# A helical minibinder for an Algimonas response regulator

The target, a response regulator from Algimonas or possibly one domain of it: MARVWSPLATGDIIMTEDAADLGNKRIRVLVVEDEPLIAFDLISEIESGNHDVVGQCATAAKAISLAETLKPDIIVMDIGLMGQADGLDAAREIRTRFGIGCIFVSATLDRVAPEQWHEIDPVALIRKPYRDDALDKAISRAVTG

The starting binder, 67 residues long: MSPREKKRIRRRERKRLRAELEELHEELKRANGGELSPEGKQAFLEFYFAVQRGMPAVLDRIFAALD

Structure prediction before any mutation:
């Protein structure tokens, strides 16, 4: 299946039968964010959408380790300027080794070359600030793969 | 208890936990003399993640008992 990739267009692309079929299933989410209050707010938002945050970590290395042990359905990675390269590398490794996709949340998505996004094959790219339901919609679509 | 009241209580308690998280984080940084190490940040986040998940589960059980 061809994917349509765009930093501004990917937030609301898919409403499929597969997404509707999985509306009864709670999606297991790993959150990667090193700022405590940002992590708190992100976890609260995801669980308000009736999904399960099964783990949280502050570093790219820990994200790889937890992806292996927890086997989440999806990873939400809030990459900032300081950790962007490491987060991209981790997402690539997690996709390659475990088949788990990442949703990236960032104010600086345009600082990553399109070629790098191609290699990572993200589930979604969400620019901060985003609409209240953008993250929930992206998570719900993640299981369509 | 109505779904609206349950939602209001969950939001109030989440707000209180958020404020306590912020206060504790600042106190730990002051005691440390600066930013926590990456290991310290990870440990703090793991602790608070456990607390953040536990409160809604307890509230849900309390609400079920009141219905």
């Amino acid at each position: 299946m061809a994917r349509v990739w765009s930093p501004l267009a990917t937030g609301d692309i898919i409403m499929t039968e597969d997404a509707a079929d999985l509306g009864n299933k709670r999606i297991r989410v790993l959150v990667v964010e090193d700022e405590p209050l940002i992590a708190f707010d992100l976890i609260s938002e995801i669980e308000s959408g009736n999904h399960d945050v099964v783990g949280q970590c502050a570093t790219a290395a820990k994200a790889i380790s937890l992806a292996e042990t927890l086997k989440p359905d999806i990873i939400v990675m809030d990459i900032g300027l300081m950790g962007q390269a490491d987060g991209l590398d981790a997402a690539r490794e997690i996709r390659t080794r475990f088949g788990i996709g990442c949703i990236f949340v960032s104010a600086t998505l345009d600082r990553v070359a399109p070629e790098q996004w191609h290699e990572i094959d993200p589930v979604a790219l969400i620019r901060k600030p985003y609409r209240d339901d953008a993250l929930d919609k992206a998570i719900s679509r993640a299981v369509t793969g | 208890m109505s779904p609206r009241e349950k939602k209001r209580i969950r939001r109030r308690e989440r707000k209180r936990l958020r404020a306590e998280l912020e206060e504790l984080h600042e106190e730990l940084k002051r005691a440390n003399g600066g930013e926590l190490s990456p290991e310290g940040k990870q440990a703090f986040l793991e602790f608070y993640f456990a607390v953040q998940r536990g409160m809604p589960a307890v509230l849900d059980r309390i609400f079920a008992a009141l219905d």

The site centers on the target helix running from P36 to S48, with adjoining loops and a strand bearing Q56. This helix exposes nonpolar L37, F40 and I43 alongside acidic D41, E45 and E47, and the binder meets it with two helices of its own. All structures and effects on binding are computed, and none has been tested experimentally. Each design adds mutations to the running best binder and is compared with it.

## The flanks of the target helix

Our model estimates that E22M+R53Y greatly diminishes binding. Originally, binder E22 in helix 1 touches target L37, while binder R53 in helix 2 forms a salt bridge with target E47 and a hydrogen bond to the backbone of target V53. Tyrosine cannot supply that positive charge, a plausible cost, but the variant has no reliable pose and the two effects cannot be separated.

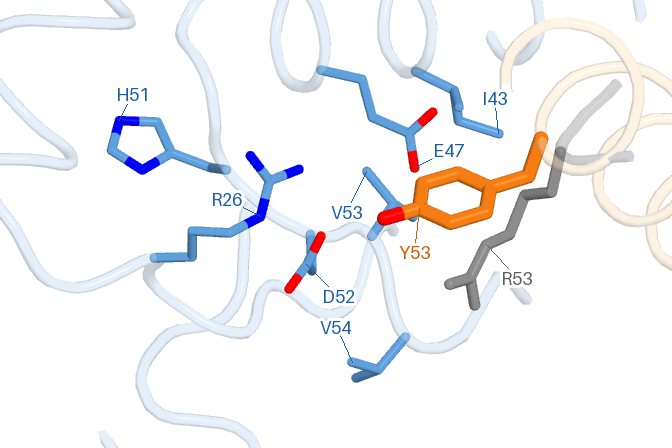
R53Y near target I43, E47 and V53, with the variant laid onto the earlier pose; the old side chain is gray, the new one orange and target residues blue. These views use one predicted model apiece and draw its polar contacts as dashes; the text counts only contacts that most of the models share.

With R14D+Q52F, predicted binding suffers. Binder R14 and Q52 both start against target F40, and Q52 also hydrogen-bonds to its backbone and to target S44. Phenylalanine cannot make those bonds, and aspartate brings negative charge toward an acidic helix. Either could matter, since the new pose is uncertain. The starting binder stays.

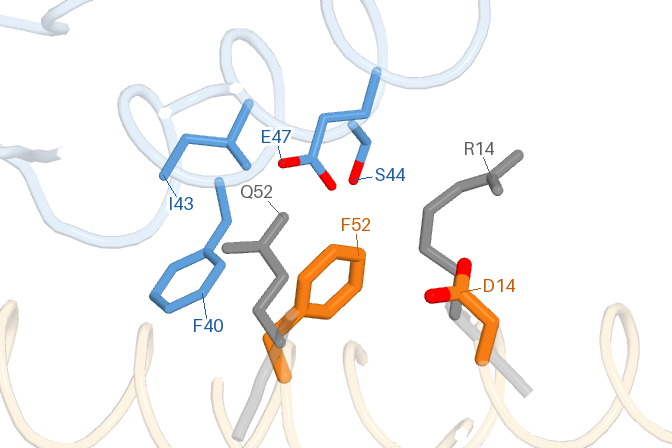
Q52F and R14D with target F40, I43, S44 and E47.

For binding to the target, R18S+E22R+F44Y+F49W is predicted to be very harmful. Serine gives up binder R18's salt bridge with target D41 and its long reach over target L37 and F40. The other mutations alter residues touching target L37, P36 and the surface around I43. With no dependable pose, none can be singled out, and all are dropped.

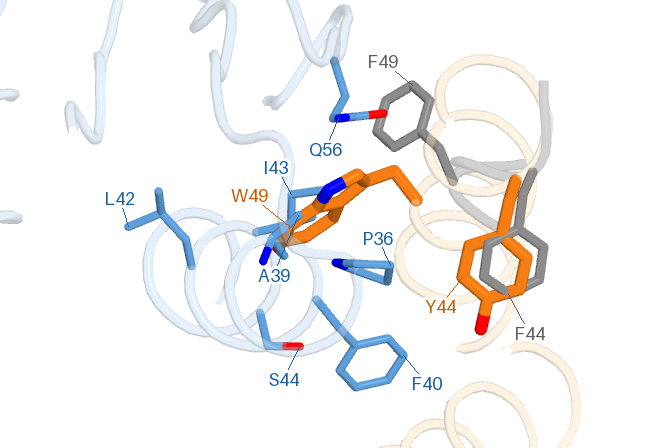
F49W and F44Y near target P36, F40 and I43, with the variant laid onto the earlier pose.

## The surface around target F40

Carrying Y48A, the binder is expected to bind more readily. The tyrosine in helix 2 only grazes target F40, whereas the much smaller alanine rests against it in a shifted pose. Binder H25 and F44 gain contact with target L37, and binder K41 with target P36, while some helix 1 contacts with target F40 and P36 lapse. The bulky ring probably kept helix 2 from settling this way. This design becomes the running best.

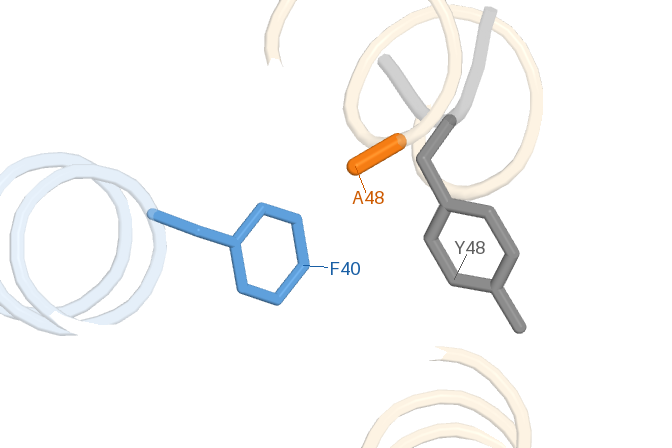
Y48A beside target F40, with the old binder laid onto the new pose.

In the predictions, Q52Y appears to compromise binding and is not kept. The ring reaches target F40, I43, S44 and E47, but the glutamine's hydrogen bond to S44 disappears, as does binder F49's contact with target F40. The two binder rings may compete for space, although the contacts do not establish this.

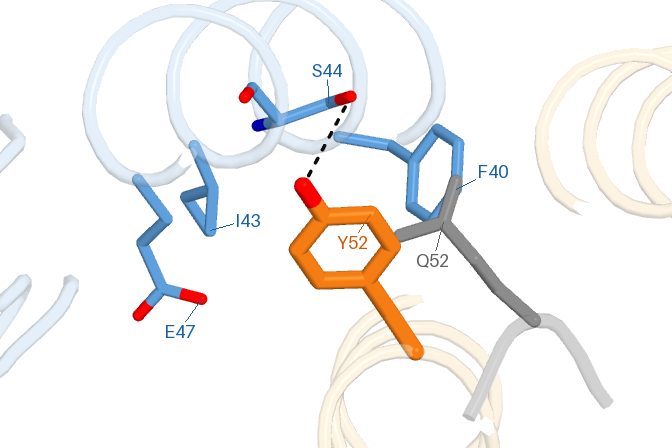
Q52Y with target F40, I43, S44 and E47.

The model estimates that A19P+P38R+F49L boosts binding. Binder positions 19 and 38 make no lasting target contact before or after. Leucine at 49 covers target F40 and I43 just as phenylalanine did, and binder Q42 gains a hydrogen bond to target Q56. A smaller nonpolar side chain may fit better here, though this design alone cannot assign credit. All three mutations carry forward.

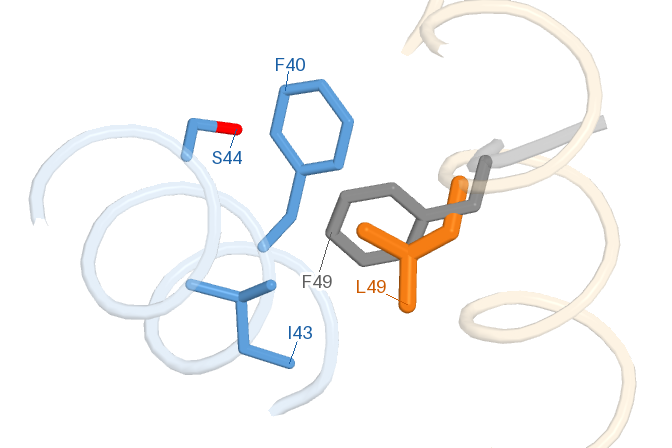
F49L with target F40, I43 and S44.

As for P3E+R16E+A50G+Q52W, computed binding improves. Tryptophan trades the hydrogen bond to target S44 for broad contact with target F40, S44 and E47. Binder E3 just brushes target N50, and binder positions 16 and 50 have no steady contacts. Binder K7 and R11 gain salt bridges with target D136 and E45 respectively, while binder K41 loses one with target E35. The benefit belongs to the set, which enters the running best.

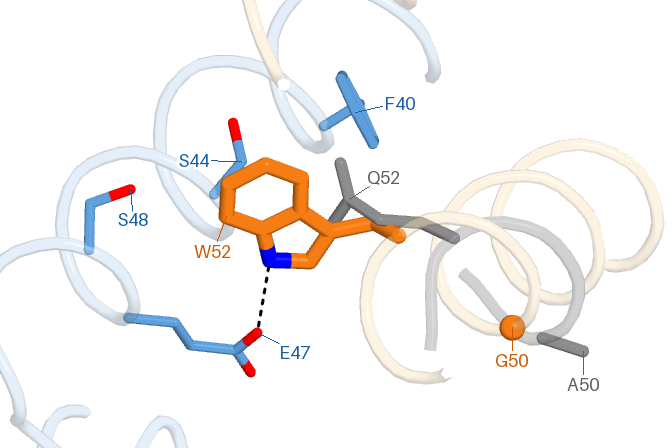
Q52W and A50G with target F40, S44, E47 and S48.

## The two ends of the site

K41F is predicted to be very harmful to binding and is discarded. Binder K41, in helix 2, lies against target P36, next to acidic target D34 and E35. A rigid, uncharged ring probably suits this corner less well than a flexible lysine, but the variant yields no trustworthy pose to show how.

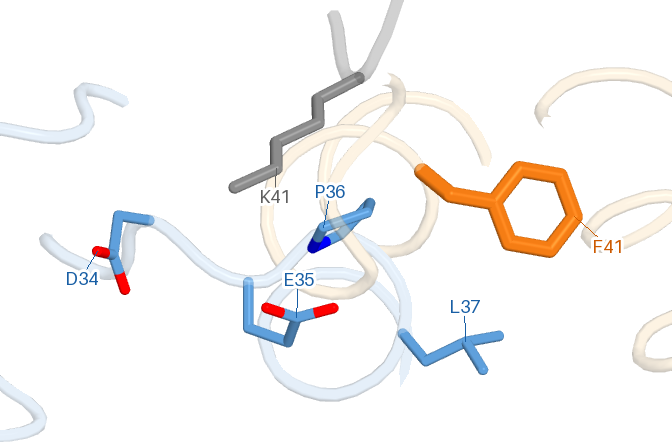
K41F near target D34, E35, P36 and L37, with the variant laid onto the earlier pose.

With W52F+P56N, the binder is expected to bind more readily. Phenylalanine keeps contact with target F40 and S44 but no longer reaches E47. Binder K41 regains its salt bridge with target E35, while binder R11 loses its bridge with target E45. Binder position 56 has no stable target contact, though replacing proline could relax helix 2. The cause remains unresolved, and both mutations join the running best.

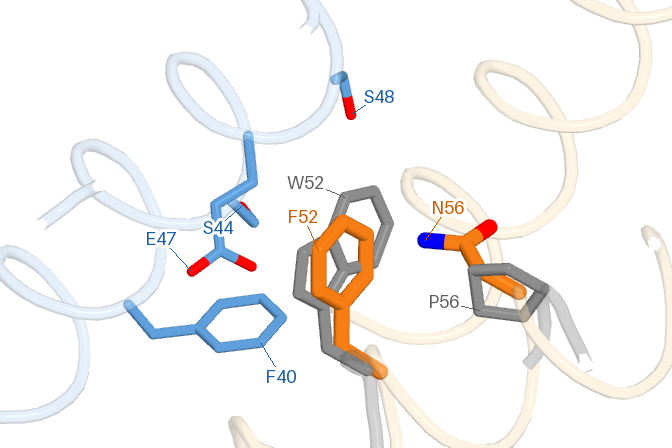
W52F and P56N with target F40, S44, E47 and S48.

Computationally, R38T appears neutral. Binder R38 only skims target A58 and T59, and threonine makes no steady contact, so there seems little to lose. The running best keeps arginine.

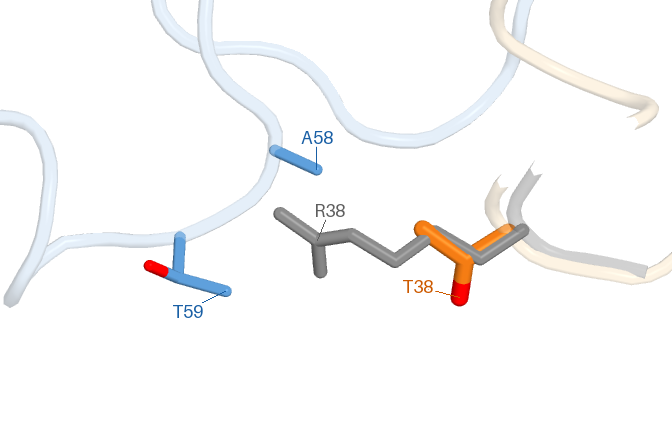
R38T near target A58 and T59.

Our model estimates that E35Q+F52Y leaves binding about the same. Glutamine removes a negative charge from the binder's loop close to the target's own E35. Tyrosine keeps the ring contacts with target F40 and S44 and adds a hydrogen bond to the S44 backbone. Both changes look helpful, and the contacts do not explain the absence of a gain. Neither is retained.

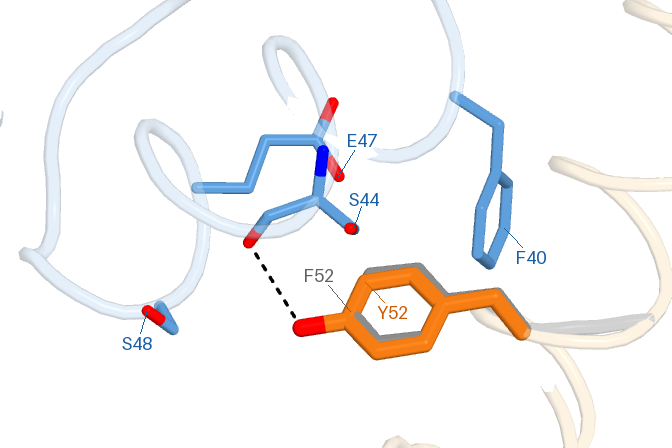
F52Y with target F40, S44, E47 and S48, the old binder laid onto the new pose.

## Along both binder helices

With R14K+E16I+Q42E+L45Q, predicted binding suffers. Binder R14 now lies against target S44 and E45; lysine still hydrogen-bonds to S44 and forms a salt bridge with E45. Binder positions 16 and 42 have little or no target contact. Binder L45, however, covers target A39, F40 and Q56, whereas glutamine offers only a hydrogen bond to Q56. That lost nonpolar packing is a likely cost, and the set is dropped.

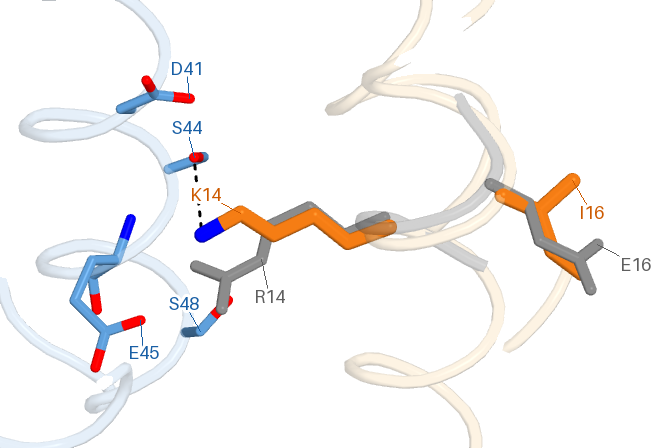
R14K and E16I with target D41, S44, E45 and S48.

R18Y+K41V is expected to be severely harmful to binding. Binder Y18 still touches target L37 and F40, and binder V41 still touches target P36, but the salt bridges to target D41 and E35 vanish and the pose shifts. Nonpolar contact apparently cannot replace the two positive charges together. The running best is unchanged.

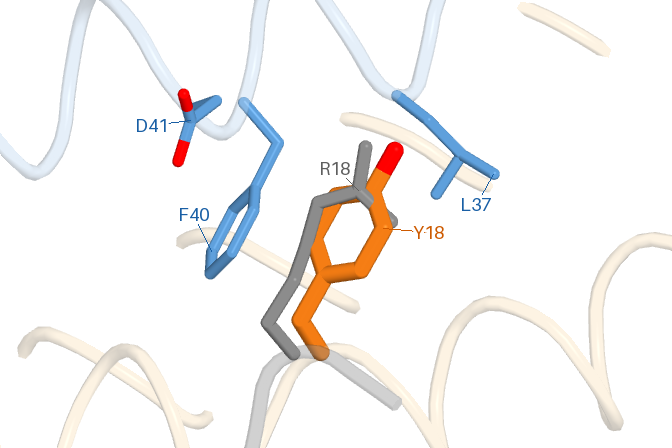
R18Y with target L37, F40 and D41.

Given F52T, the binder is predicted to bind about as before. Threonine touches target F40 but not S44. Binder R14 gains contact with target F40 and binder R11 pairs with target E45, perhaps offsetting the smaller side chain and the loss of binder K41's salt bridge. A ring at 52 therefore seems dispensable, though the running best keeps it.

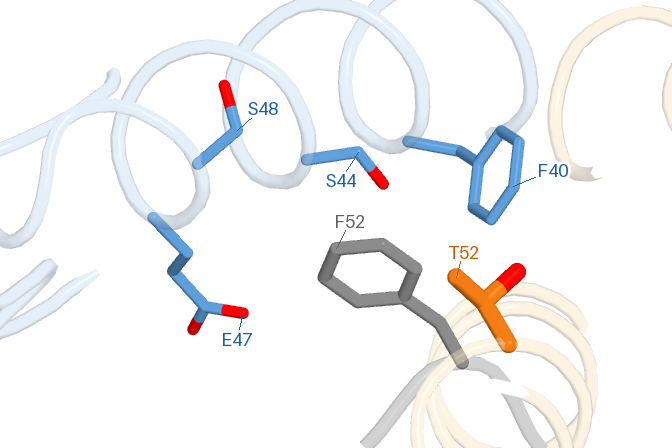
F52T with target F40, S44, E47 and S48.

In the model, L49F appears to compromise binding severely, so leucine stays. The restored phenylalanine touches target W5 and E47 as well as F40 and I43, yet the wider contact brings no benefit. This isolated reversal supports leucine's part in the earlier gain, possibly because it fits where a rigid ring crowds the interface.

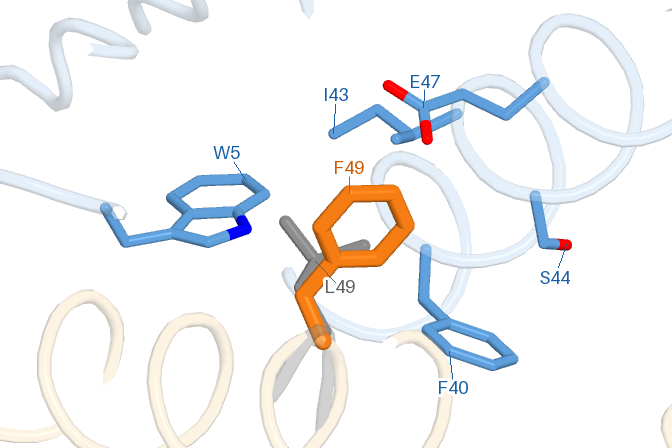
L49F with target W5, F40, I43 and E47, the old binder laid onto the new pose.

The model estimates that R14M+L45E+F52K greatly diminishes binding. Binder M14 touches target F40 but gives up the hydrogen bond to target S44. Binder E45 contacts only target P36, abandoning target A39, F40 and Q56 and putting a charge where leucine packed. Binder K52 gains a salt bridge with target E47, which apparently cannot compensate. The set is not kept.

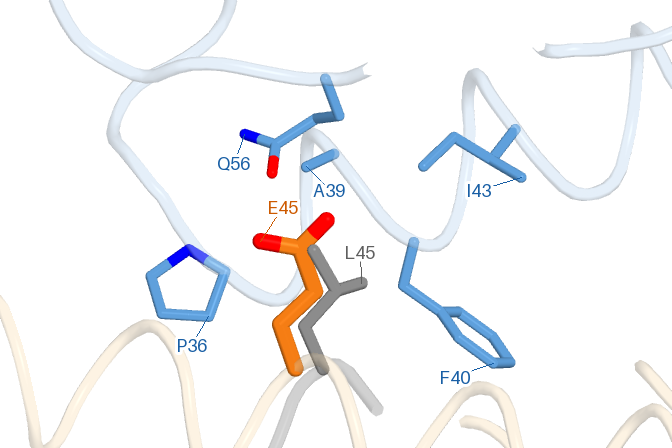
L45E with target P36, A39, F40, I43 and Q56.

With L17F+L45M+F52M, computed binding suffers. Binder F17 meets target F40 more fully than leucine did, and binder M52 keeps contact with target F40 and S44. Binder M45 reaches target P36, A39 and Q56 but loses F40. All three replacements of L45 share that loss, which may contribute, though none is tested alone. The running best stands.

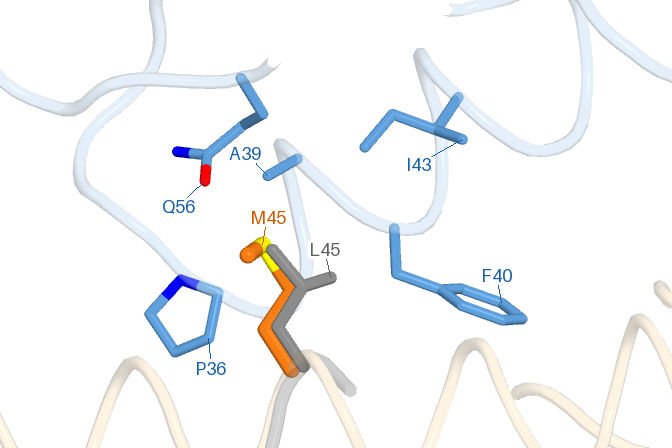
L45M with target P36, A39, F40, I43 and Q56.

## What the target wants from a binder

The best design overall is the one reached with W52F+P56N: MSEREKKRIRRRERKELRPELEELHEELKRANGGELSREGKQAFLEFALGVFRGMNAVLDRIFAALD

Relative to the start, it carries P3E, R16E, A19P, P38R, Y48A, F49L, A50G, Q52F and P56N. Its predicted binding is far better, and its interface is modeled with confidence.

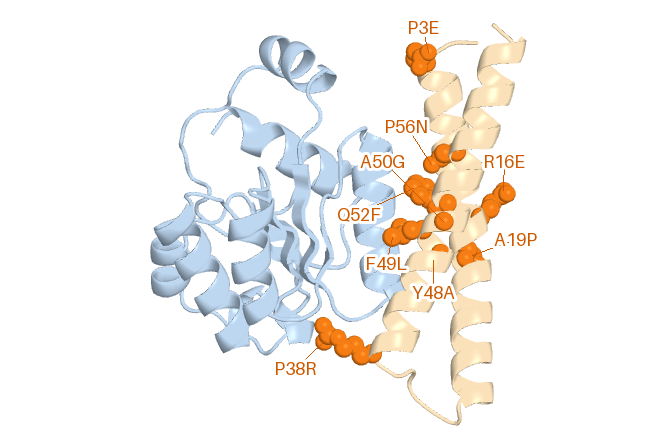
The final complex, with the target pale blue, the binder pale orange and side chains that differ from the start as orange spheres.

The predictions favor a compact nonpolar surface around target F40, with alanine at binder position 48 and leucines at 45 and 49. Single mutations support the choices at 48 and 49, while the case for L45 rests on combinations. Binder L21 adds to this surface, and binder H25 and F44 cover target P36 and L37. Binder position 52 is more tolerant, with threonine doing about as well as phenylalanine.

Around this center, the predictions favor long, positively charged side chains: binder R18 toward target D41, binder K41 toward target E35, binder R53 toward target E47 and binder R14 beside target S44 and E45. Only position 41 is tested alone, and its salt bridge can lapse without a predicted penalty. The changes to avoid are aromatic rings at binder positions 41, 48 and 49 and, less certainly, polar residues at 45 or removal of the surrounding positive charges.